Target, signal peptidase complex subunit 2 from Pichiaceae: MAKKVNLNSAVALRNECDQHLSPAFSRLGYKESFMLKDIKLIIGYLCVAFAGLMYYAEKKYKNDFNNGQYVFYTEVLVVLFFGFQFIWYLFGKYVVKTTKYVGIKGAKTLKVSTHLKSKTQPVYYIDVDLDGTIDQEQIELTKVFRETGFIDFKIFSDKLIGIVSKMEKNA

Starting minibinder: QPFFSSSSSRKERNSFFEEELQAFQIPVFSYALKKLILLILVRNGKSLNPRNAEEAEEIAEEISEFFLEFYAD

This is the structural model for those sequences.
């Protein structure tokens, strides 16, 4: 659902555009994939499972740190927990947060990342990755928002469709 | 304005599980860190008594809250 945004905030304009990526690319036949978010959730719940196993071991061995078996199992679980917690953090920060859209159309996988180079410049930088072929484009945000503060979806989606259609021809 | 979009339904599924995971994140991280501190104490030959266990828990909670502020970026 479109919402009114502050036209003087480049971050707010960018965030609203990010929300409209999925509907725009669905017009080209791309079905949104939540693969990256699913992977992050799996890693997160795996860490919870390791902590649960630590709790199970604590109750089974009555938290007896003189028992070599208990200490060994707890050490392995602690290493696994923090190892996967670190992976979870890096994956979330550098992969999931930077990738705003993943779409699948047949054998083609479309990955889209967006950013602003400056908080004071309303220029929307789009990194489009179609099956390993990367193209960077830019969109002037002042041209895709109405004076009322609502996004003009037709203008925005037509620009995105143009970018991806061009890439599909060249691939 | 489609109310029955399948991508909207999957977004709601992921939001639900993310909220559930967040509810456990600080307590679970603090528990694991307490275990790490206790393992370090044992490896250094220190005895485990109720006071050392309580101090490890307090330290783990403080560290967990500090690092989770950086997680939230």
């Amino acid at each position: 659902m479109a919402k009114k945004v502050n036209l003087n905030s480049a971050v707010a304009l960018r965030n609203e555009c990010d929300q409209h990526l999925s509907p725009a690319f669905s017009r080209l036949g791309y079905k949104e994939s939540f693969m990256l978010k699913d992977i992050k959730l799996i890693i997160g719940y795996l860490c919870v499972a390791f902590a649960g196993l630590m709790y199970y071991a604590e109750k089974k061995y009555k938290n007896d740190f003189n028992n070599g078996q208990y200490v060994f199992y707890t050490e392995v679980l602690v290493v696994l927990f923090f190892g996967f917690q670190f992976i979870w953090y890096l994956f979330g920060k550098y992969v999931v947060k930077t990738t705003k859209y993943v779409g699948i159309k047949g054998a083609k996988t479309l990955k889209v990342s967006t950013h602003l180079k400056s908080k004071t410049q309303p220029v929307y930088y789009i990194d489009v990755d179609l099956d390993g072929t990367i193209d960077q484009e830019q969109i002037e945000l002042t041209k895709v928002f109405r004076e009322t503060g609502f996004i003009d979806f037709k203008i925005f989606s037509d620009k995105l469709i143009g970018i991806v259609s061009k890439m599909e021809k060249n691939a | 304005q489609p109310f029955f979009s399948s991508s909207s339904s999957r977004k709601e599924r992921n939001s639900f599980f993310e909220e559930e995971l967040q509810a456990f994140q600080i307590p679970v991280f603090s528990y694991a860190l307490k275990k790490l501190i206790l393992l370090i104490l044992v490896r250094n030959g220190k005895s485990l008594n109720p006071r050392n266990a309580e101090e490890a828990e307090e330290i783990a909670e403080e560290i967990s809250e500090f690092f989770l502020e950086f997680y939230a970026d």

All structures and outcomes here are computed predictions, and no binding has been measured.

## Mutant 1

What does A32P+L48F, in the binder's first helix and the following loop, do to the starting design?

Result: The pair is predicted to be deleterious and is dropped. P32 touches target M54, F81 and F82 just as alanine does, and F48, like leucine, meets target F65. Nearby, binder F29 loses target F81, while V28 and Y31 gain contacts. Proline lacks the backbone NH that a helix needs, a plausible cost, but the mutations are not tested separately.

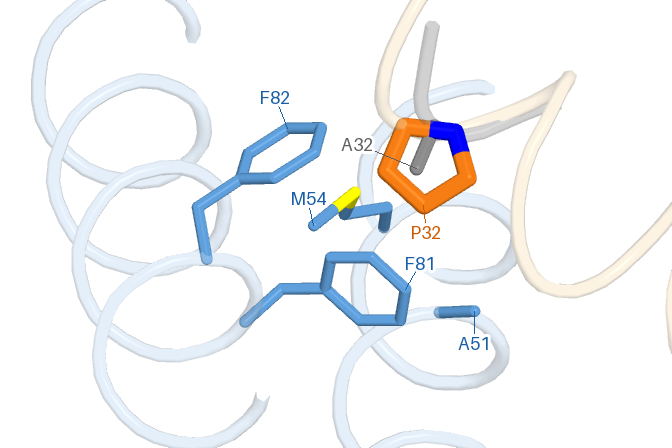
A32P beside target A51, M54, F81 and F82, with the old side chain gray, the new one orange and target residues blue. In every panel, a dashed line is a polar contact in that particular model; the text goes by what most predictions agree on, which may be fewer bonds.

## Mutant 2

How does Q1L, at the binder's N-terminus, compare?

Result: It is predicted to be neutral, and the starting design remains the running best. Neither residue makes lasting contact with the target, so a hydrophobic side chain presumably has nothing to bury itself against. Binder Y71 loses target W88, at no evident cost.

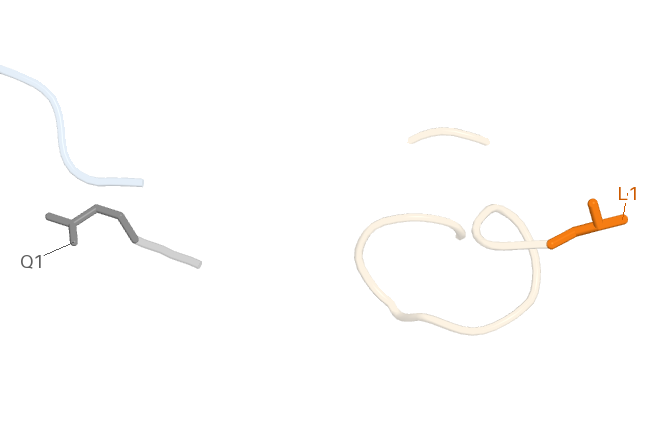
Q1L, with the old binder overlaid on the new pose and no target residue near enough to draw.

## Mutant 3

What follows from V28A, midway along the first helix?

Result: The modelled interface improves, and this mutant becomes the running best. Alanine keeps valine's contact with target F81. Binder F24 now reaches target V48, and binder Y31 adds a hydrogen bond to the backbone of target M54. A smaller side chain that favors helices may let its neighbors settle against the target.

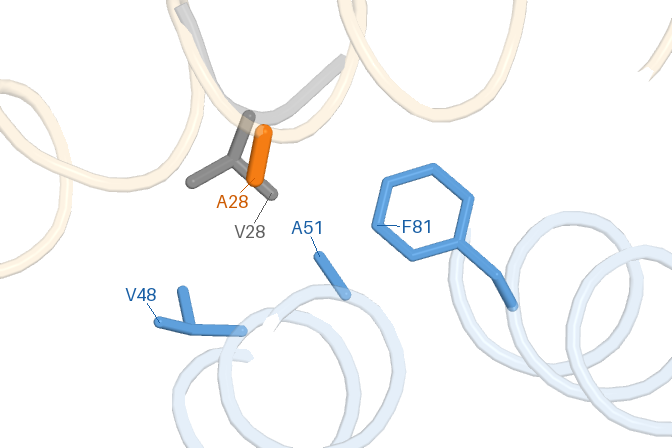
V28A beside target V48, A51 and F81.

## Mutant 4

What happens with K11R+L48I, early in the first helix and in the loop?

Result: Predicted affinity increases greatly, and both mutations join A28 in the running best. K11 only rests against target F34. R11 keeps that contact, forms a salt bridge with target E32 and hydrogen-bonds to target S22, as suits a long side chain with several donors. I48 meets target F65 as leucine does. The new bonds make arginine the likelier cause, though neither mutation is tested alone.

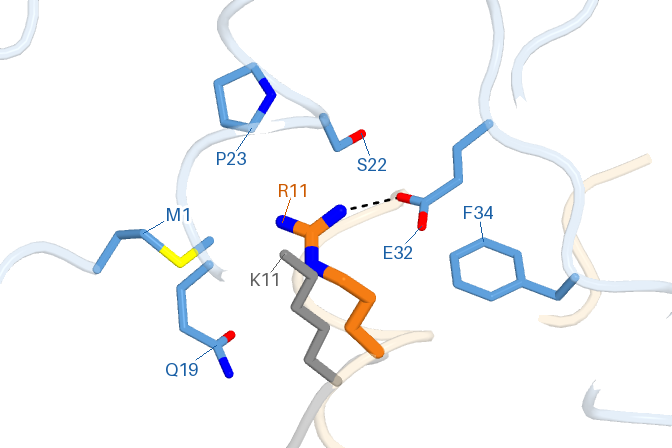
K11R among target Q19, S22, E32 and F34.

## Mutant 5

How does F17W, a larger aromatic in the first helix, fare?

Result: The mutant is about level with the running best by the score and is not kept. F17 lies against target L41 and Y45. W17 retains L41 and the hydrogen bond from its own backbone to Y45, but no longer nestles against that tyrosine. The extra ring area appears to find no new partner.

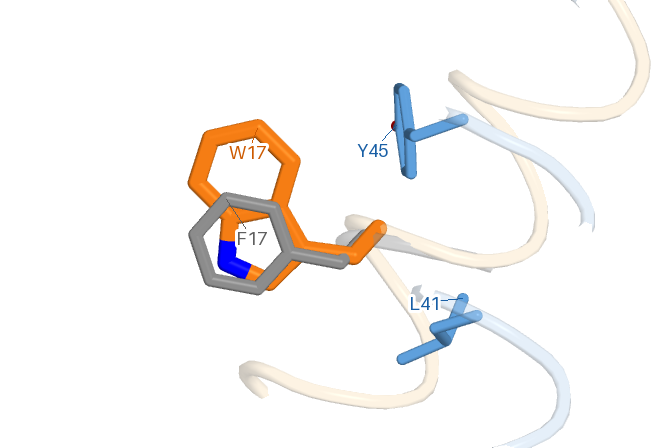
F17W beside target L41 and Y45.

## Mutant 6

What is the effect of A32V+K35T, a helical turn apart?

Result: Predicted affinity is essentially unchanged, and the running best stands. V32 adds target A51 and V78 to alanine's partners, M54, F81 and F82. K35 has a salt bridge with target E58, hydrogen bonds to N63 and Y70, and contact with T74; the short T35 reaches only M54. Binder E18 also gains a salt bridge with target K37. Gains may offset the lost polar network, or that network may matter less than it appears to.

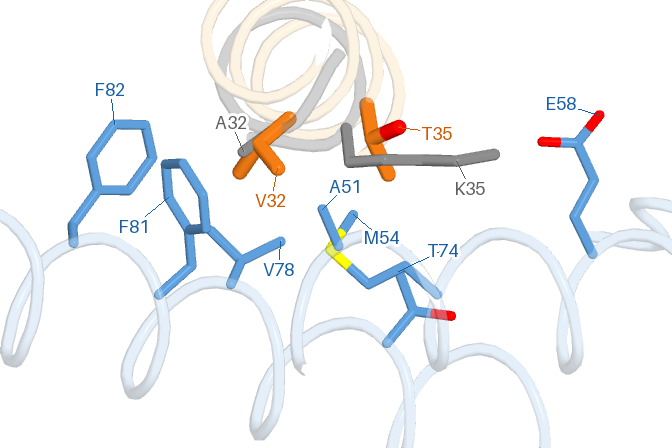
A32V+K35T among target A51, M54, E58, T74, V78, F81 and F82.

## Mutant 7

What does the charge reversal E18K do in the first helix?

Result: The model finds the mutant about as likely to bind, and it is set aside. E18 leans on target L41, whereas K18 only grazes it. Neither forms a salt bridge here, which suggests that charge matters little at this position.

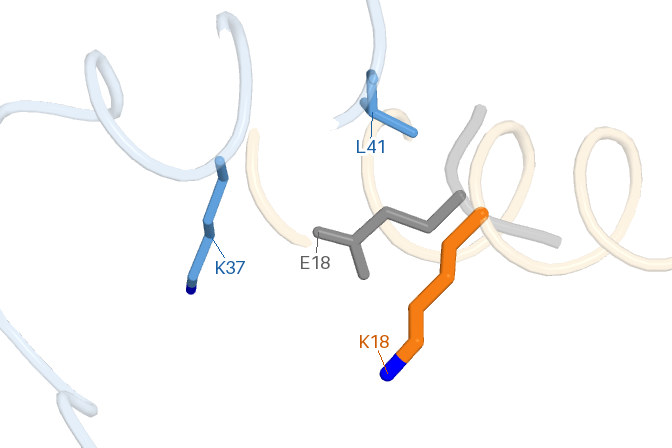
E18K near target K37 and L41.

## Mutant 8

How does R11H+E18R, both in the first helix, compare?

Result: The pair is predicted to be neutral and is not adopted. H11 gives up arginine's hydrogen bond to target S22 and salt bridge with E32, but hydrogen-bonds to E32 and lies against both E32 and F34. R18, like lysine, hardly reaches target L41. The salt bridge therefore seems dispensable when another side chain engages the same patch.

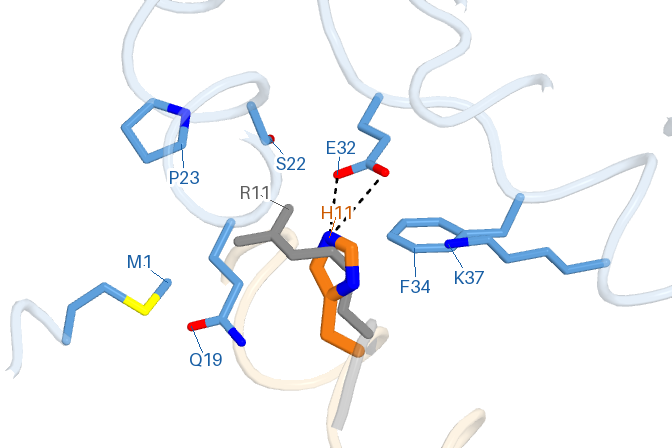
R11H among target S22, E32, F34 and K37.

## Mutant 9

What comes of L38Y, late in the first helix?

Result: The modelled interface deteriorates, so leucine stays. Both side chains touch target F65. Farther off, binder L21 loses target L41 and binder E18 pairs with target K37, but both shifts also occur in the neutral mutant 6. The contacts leave the decline unexplained, though tyrosine may fit less comfortably beside F65.

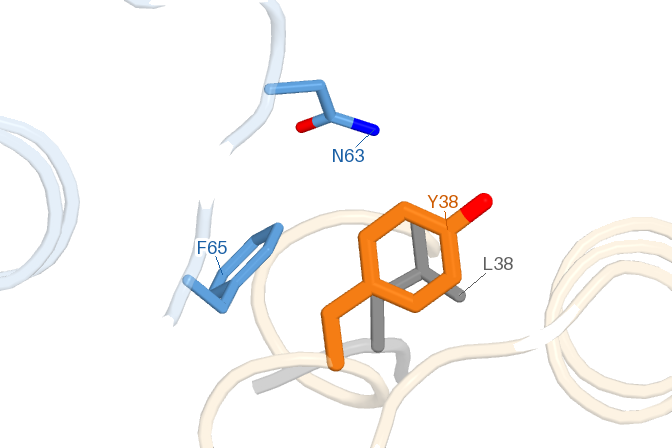
L38Y beside target N63 and F65.

## Mutant 10

What happens with L21D+Y71L, one mutation in each binder helix?

Result: Predicted affinity decreases sharply, and the pair is discarded. L21 covers target L41, G44 and Y45 and hydrogen-bonds to Y45 through its backbone; D21 keeps only L41. L71 still touches target W88 but loses tyrosine's contact and hydrogen bond with Q85. Binder R10 also loses target F34, R11 its salt bridge, and F17 target L41. A carboxylate on a largely nonpolar surface is probably costly, although either mutation could contribute.

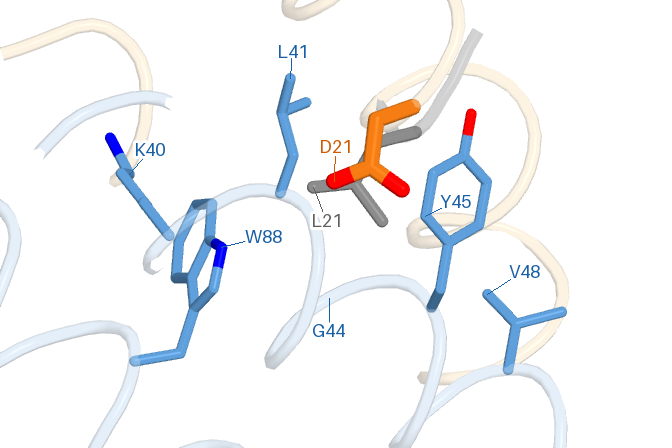
L21D among target L41, G44, Y45, V48 and W88.

## Mutant 11

What does A28V do now that the binder carries R11 and I48?

Result: The mutant is inferior by the score, and A28 is retained. Valine still touches target F81, but binder F24 loses target V48, and binder L21 loses target L41 and its backbone hydrogen bond to Y45. This mirrors mutant 3 and supports the inference that a branched side chain here hinders its neighbors.

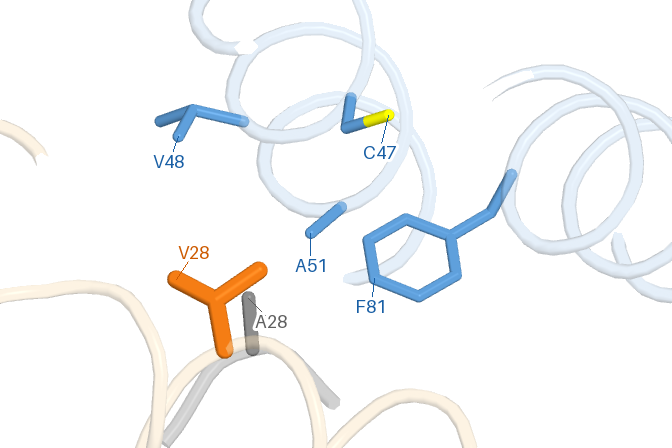
A28V beside target C47, V48, A51 and F81.

## Mutant 12

How does E20M+L33V, both in the first helix, fare?

Result: The modelled interface is no better or worse overall, so the running best is unchanged. M20 cannot reproduce glutamate's hydrogen bond to target Y45 and only brushes that residue. V33 keeps leucine's contact with target F82, while binder L21 loses target L41. The hydrogen bond seems expendable, and a shorter hydrophobic residue appears adequate at 33.

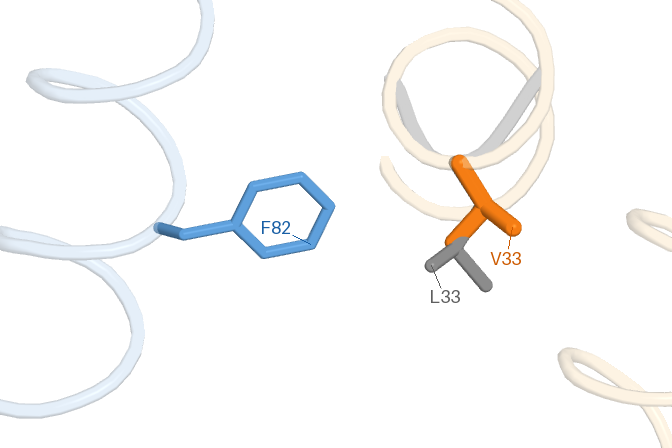
L33V beside target F82.

## Mutant 13

What is the effect of L21Y in the first helix?

Result: By the model, this mutant is less likely to bind, and it is dropped. Y21 keeps target G44 and Y45 and trades L41 for V48 and W88. Binder E18 loses target L41, F70 loses target Y89, and Y71 shifts from target Q85 toward Y89. The large ring may displace the second helix, so reaching more target residues need not mean a better fit.

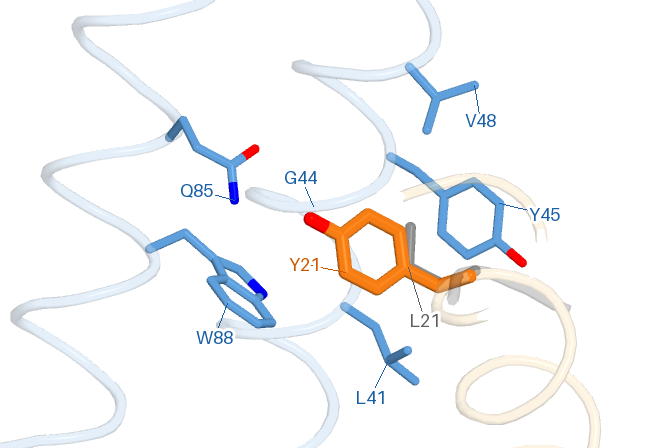
L21Y among target L41, G44, Y45, V48, Q85 and W88.

## Mutant 14

What follows from R43Y, near the end of the first helix?

Result: Predicted affinity holds roughly steady, and R43 stays. Arginine forms a salt bridge with target E75, while tyrosine hydrogen-bonds to the same glutamate and rests against it. As at position 11, an aromatic hydrogen-bond donor seems able to stand in for a charge pair.

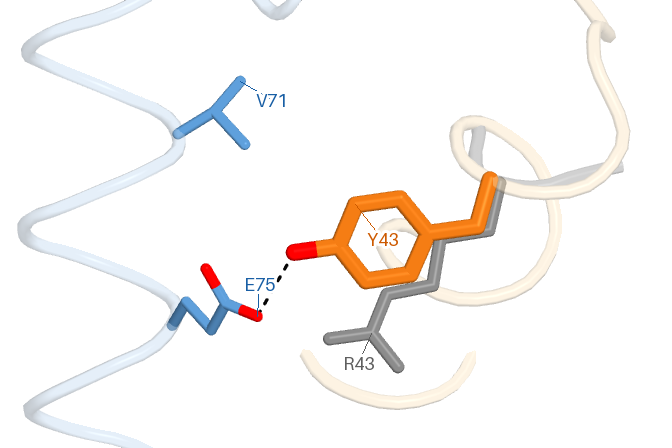
R43Y near target V71 and E75.

## Mutant 15

How does L38V+Y71R, one mutation in each helix, compare?

Result: The pair is predicted to be deleterious and is not carried forward. V38 still meets target F65, but binder I48 no longer does. R71 loses tyrosine's hold on target Q85 and scarcely reaches W88, while binder F70 loses target Y89. Thinner coverage of F65 and a loosened second helix are both plausible causes, and this mutant cannot separate them.

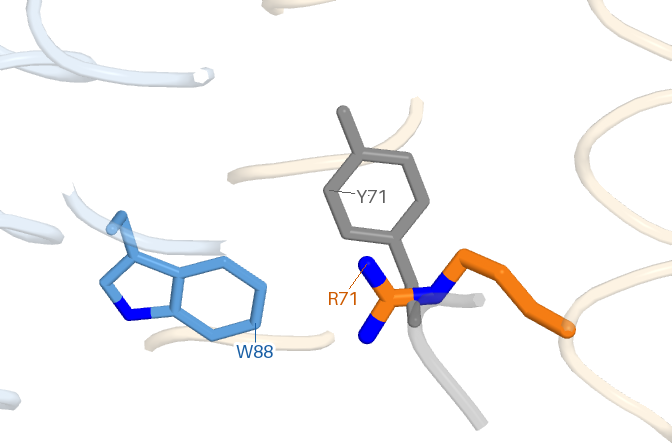
Y71R near target W88, with the old binder overlaid on the new pose.

## Mutant 16

What does R10L+A28P do to the first helix?

Result: The modelled interface deteriorates severely, and both mutations are discarded. R10 lies against target F34 and forms a salt bridge with D38; L10 loses the bridge and makes only glancing contact with F34. P28 touches target V48 as well as F81, but binder F17 and E20 lose their hydrogen bonds to target Y45. Proline may distort the helix, though its share cannot be separated from the loss of arginine.

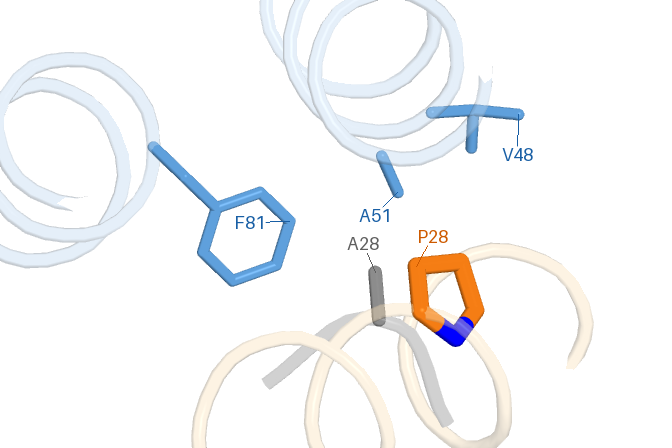
A28P beside target V48, A51 and F81.

## Mutant 17

What comes of L36F in the first helix?

Result: The mutation is predicted to be neutral and is not kept. L36 spans target V78 and F82, whereas F36 touches only V78, and binder L21 loses target L41. The site appears to tolerate a larger hydrophobic residue without rewarding it.

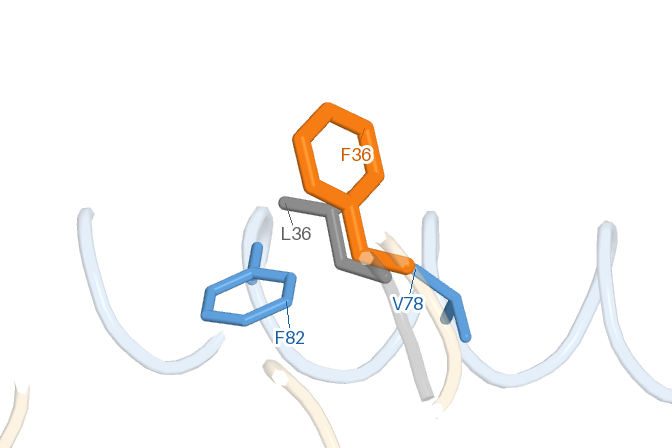
L36F beside target V78 and F82.

## Mutant 18

What happens with E20V+L39M, far apart along the first helix?

Result: The mutant is about even with the running best by the score and does not replace it. V20 exchanges glutamate's hydrogen bond to target Y45 for nonpolar contact. M39 keeps target F65, T74 and E75 but loses V78, and binder Y31 loses its bond to the backbone of target M54. Position 20 again seems permissive, and flexible methionine appears to cover much of leucine's site.

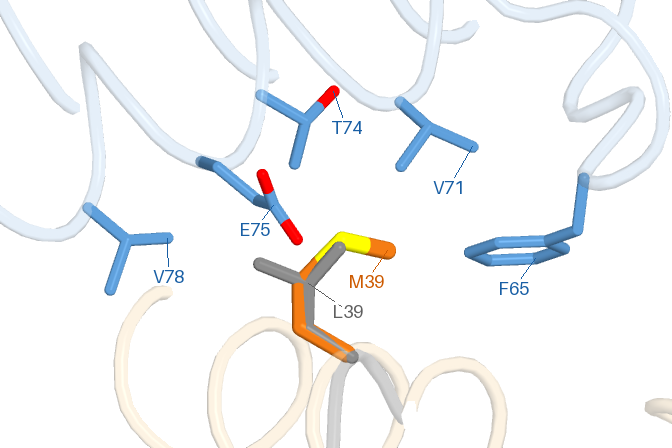
L39M among target F65, V71, T74, E75 and V78.

## What the target asks of a binder

The best design overall is mutant 4, carrying K11R+V28A+L48I. It is far superior to the start by the score, and its interface is predicted with confidence.

Final sequence: QPFFSSSSSRRERNSFFEEELQAFQIPAFSYALKKLILLILVRNGKSINPRNAEEAEEIAEEISEFFLEFYAD

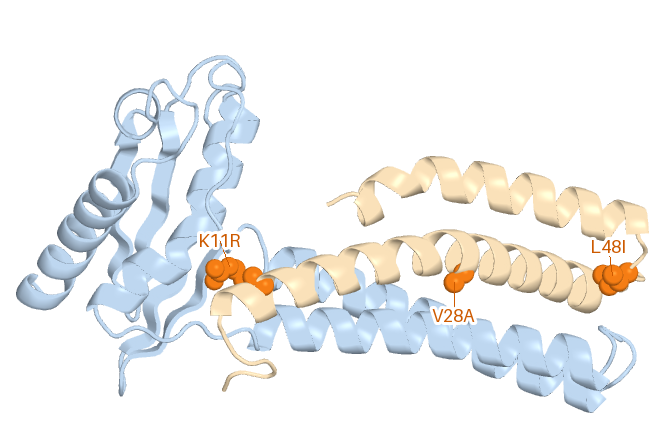
The final complex, with the target pale blue, the binder pale orange and the mutated side chains as orange spheres.

The predictions favor a long helix laying a hydrophobic face along the target. Binder F17 and L21 cover target L41 and Y45, with leucine preferred to tyrosine at 21. Alanine is preferred to valine at 28, against target F81. Binder F29, A32, L33 and L36 cover the patch around target F82, while L38, L39, V42 and I48 surround target F65. Moderate nonpolar substitutions appear tolerated at 32, 33, 36 and 39, and leucine is preferred to tyrosine at 38.

Polar contacts in the model flank this face. Binder R10 pairs with target D38, R11 with E32, K35 with E58 and R43 with E75. Histidine at 11 and tyrosine at 43 appear to serve about as well, and K35 can be replaced alongside A32V. Binder Y71 joins the second helix to target Q85 and W88. Positions 1, 18 and 20 seem permissive.

The predictions argue against extra bulk at 21, 28 and 38. Less certainly, since these mutations come only in pairs, they also discourage proline within the helix, a negative charge at 21, and replacing R10 or Y71.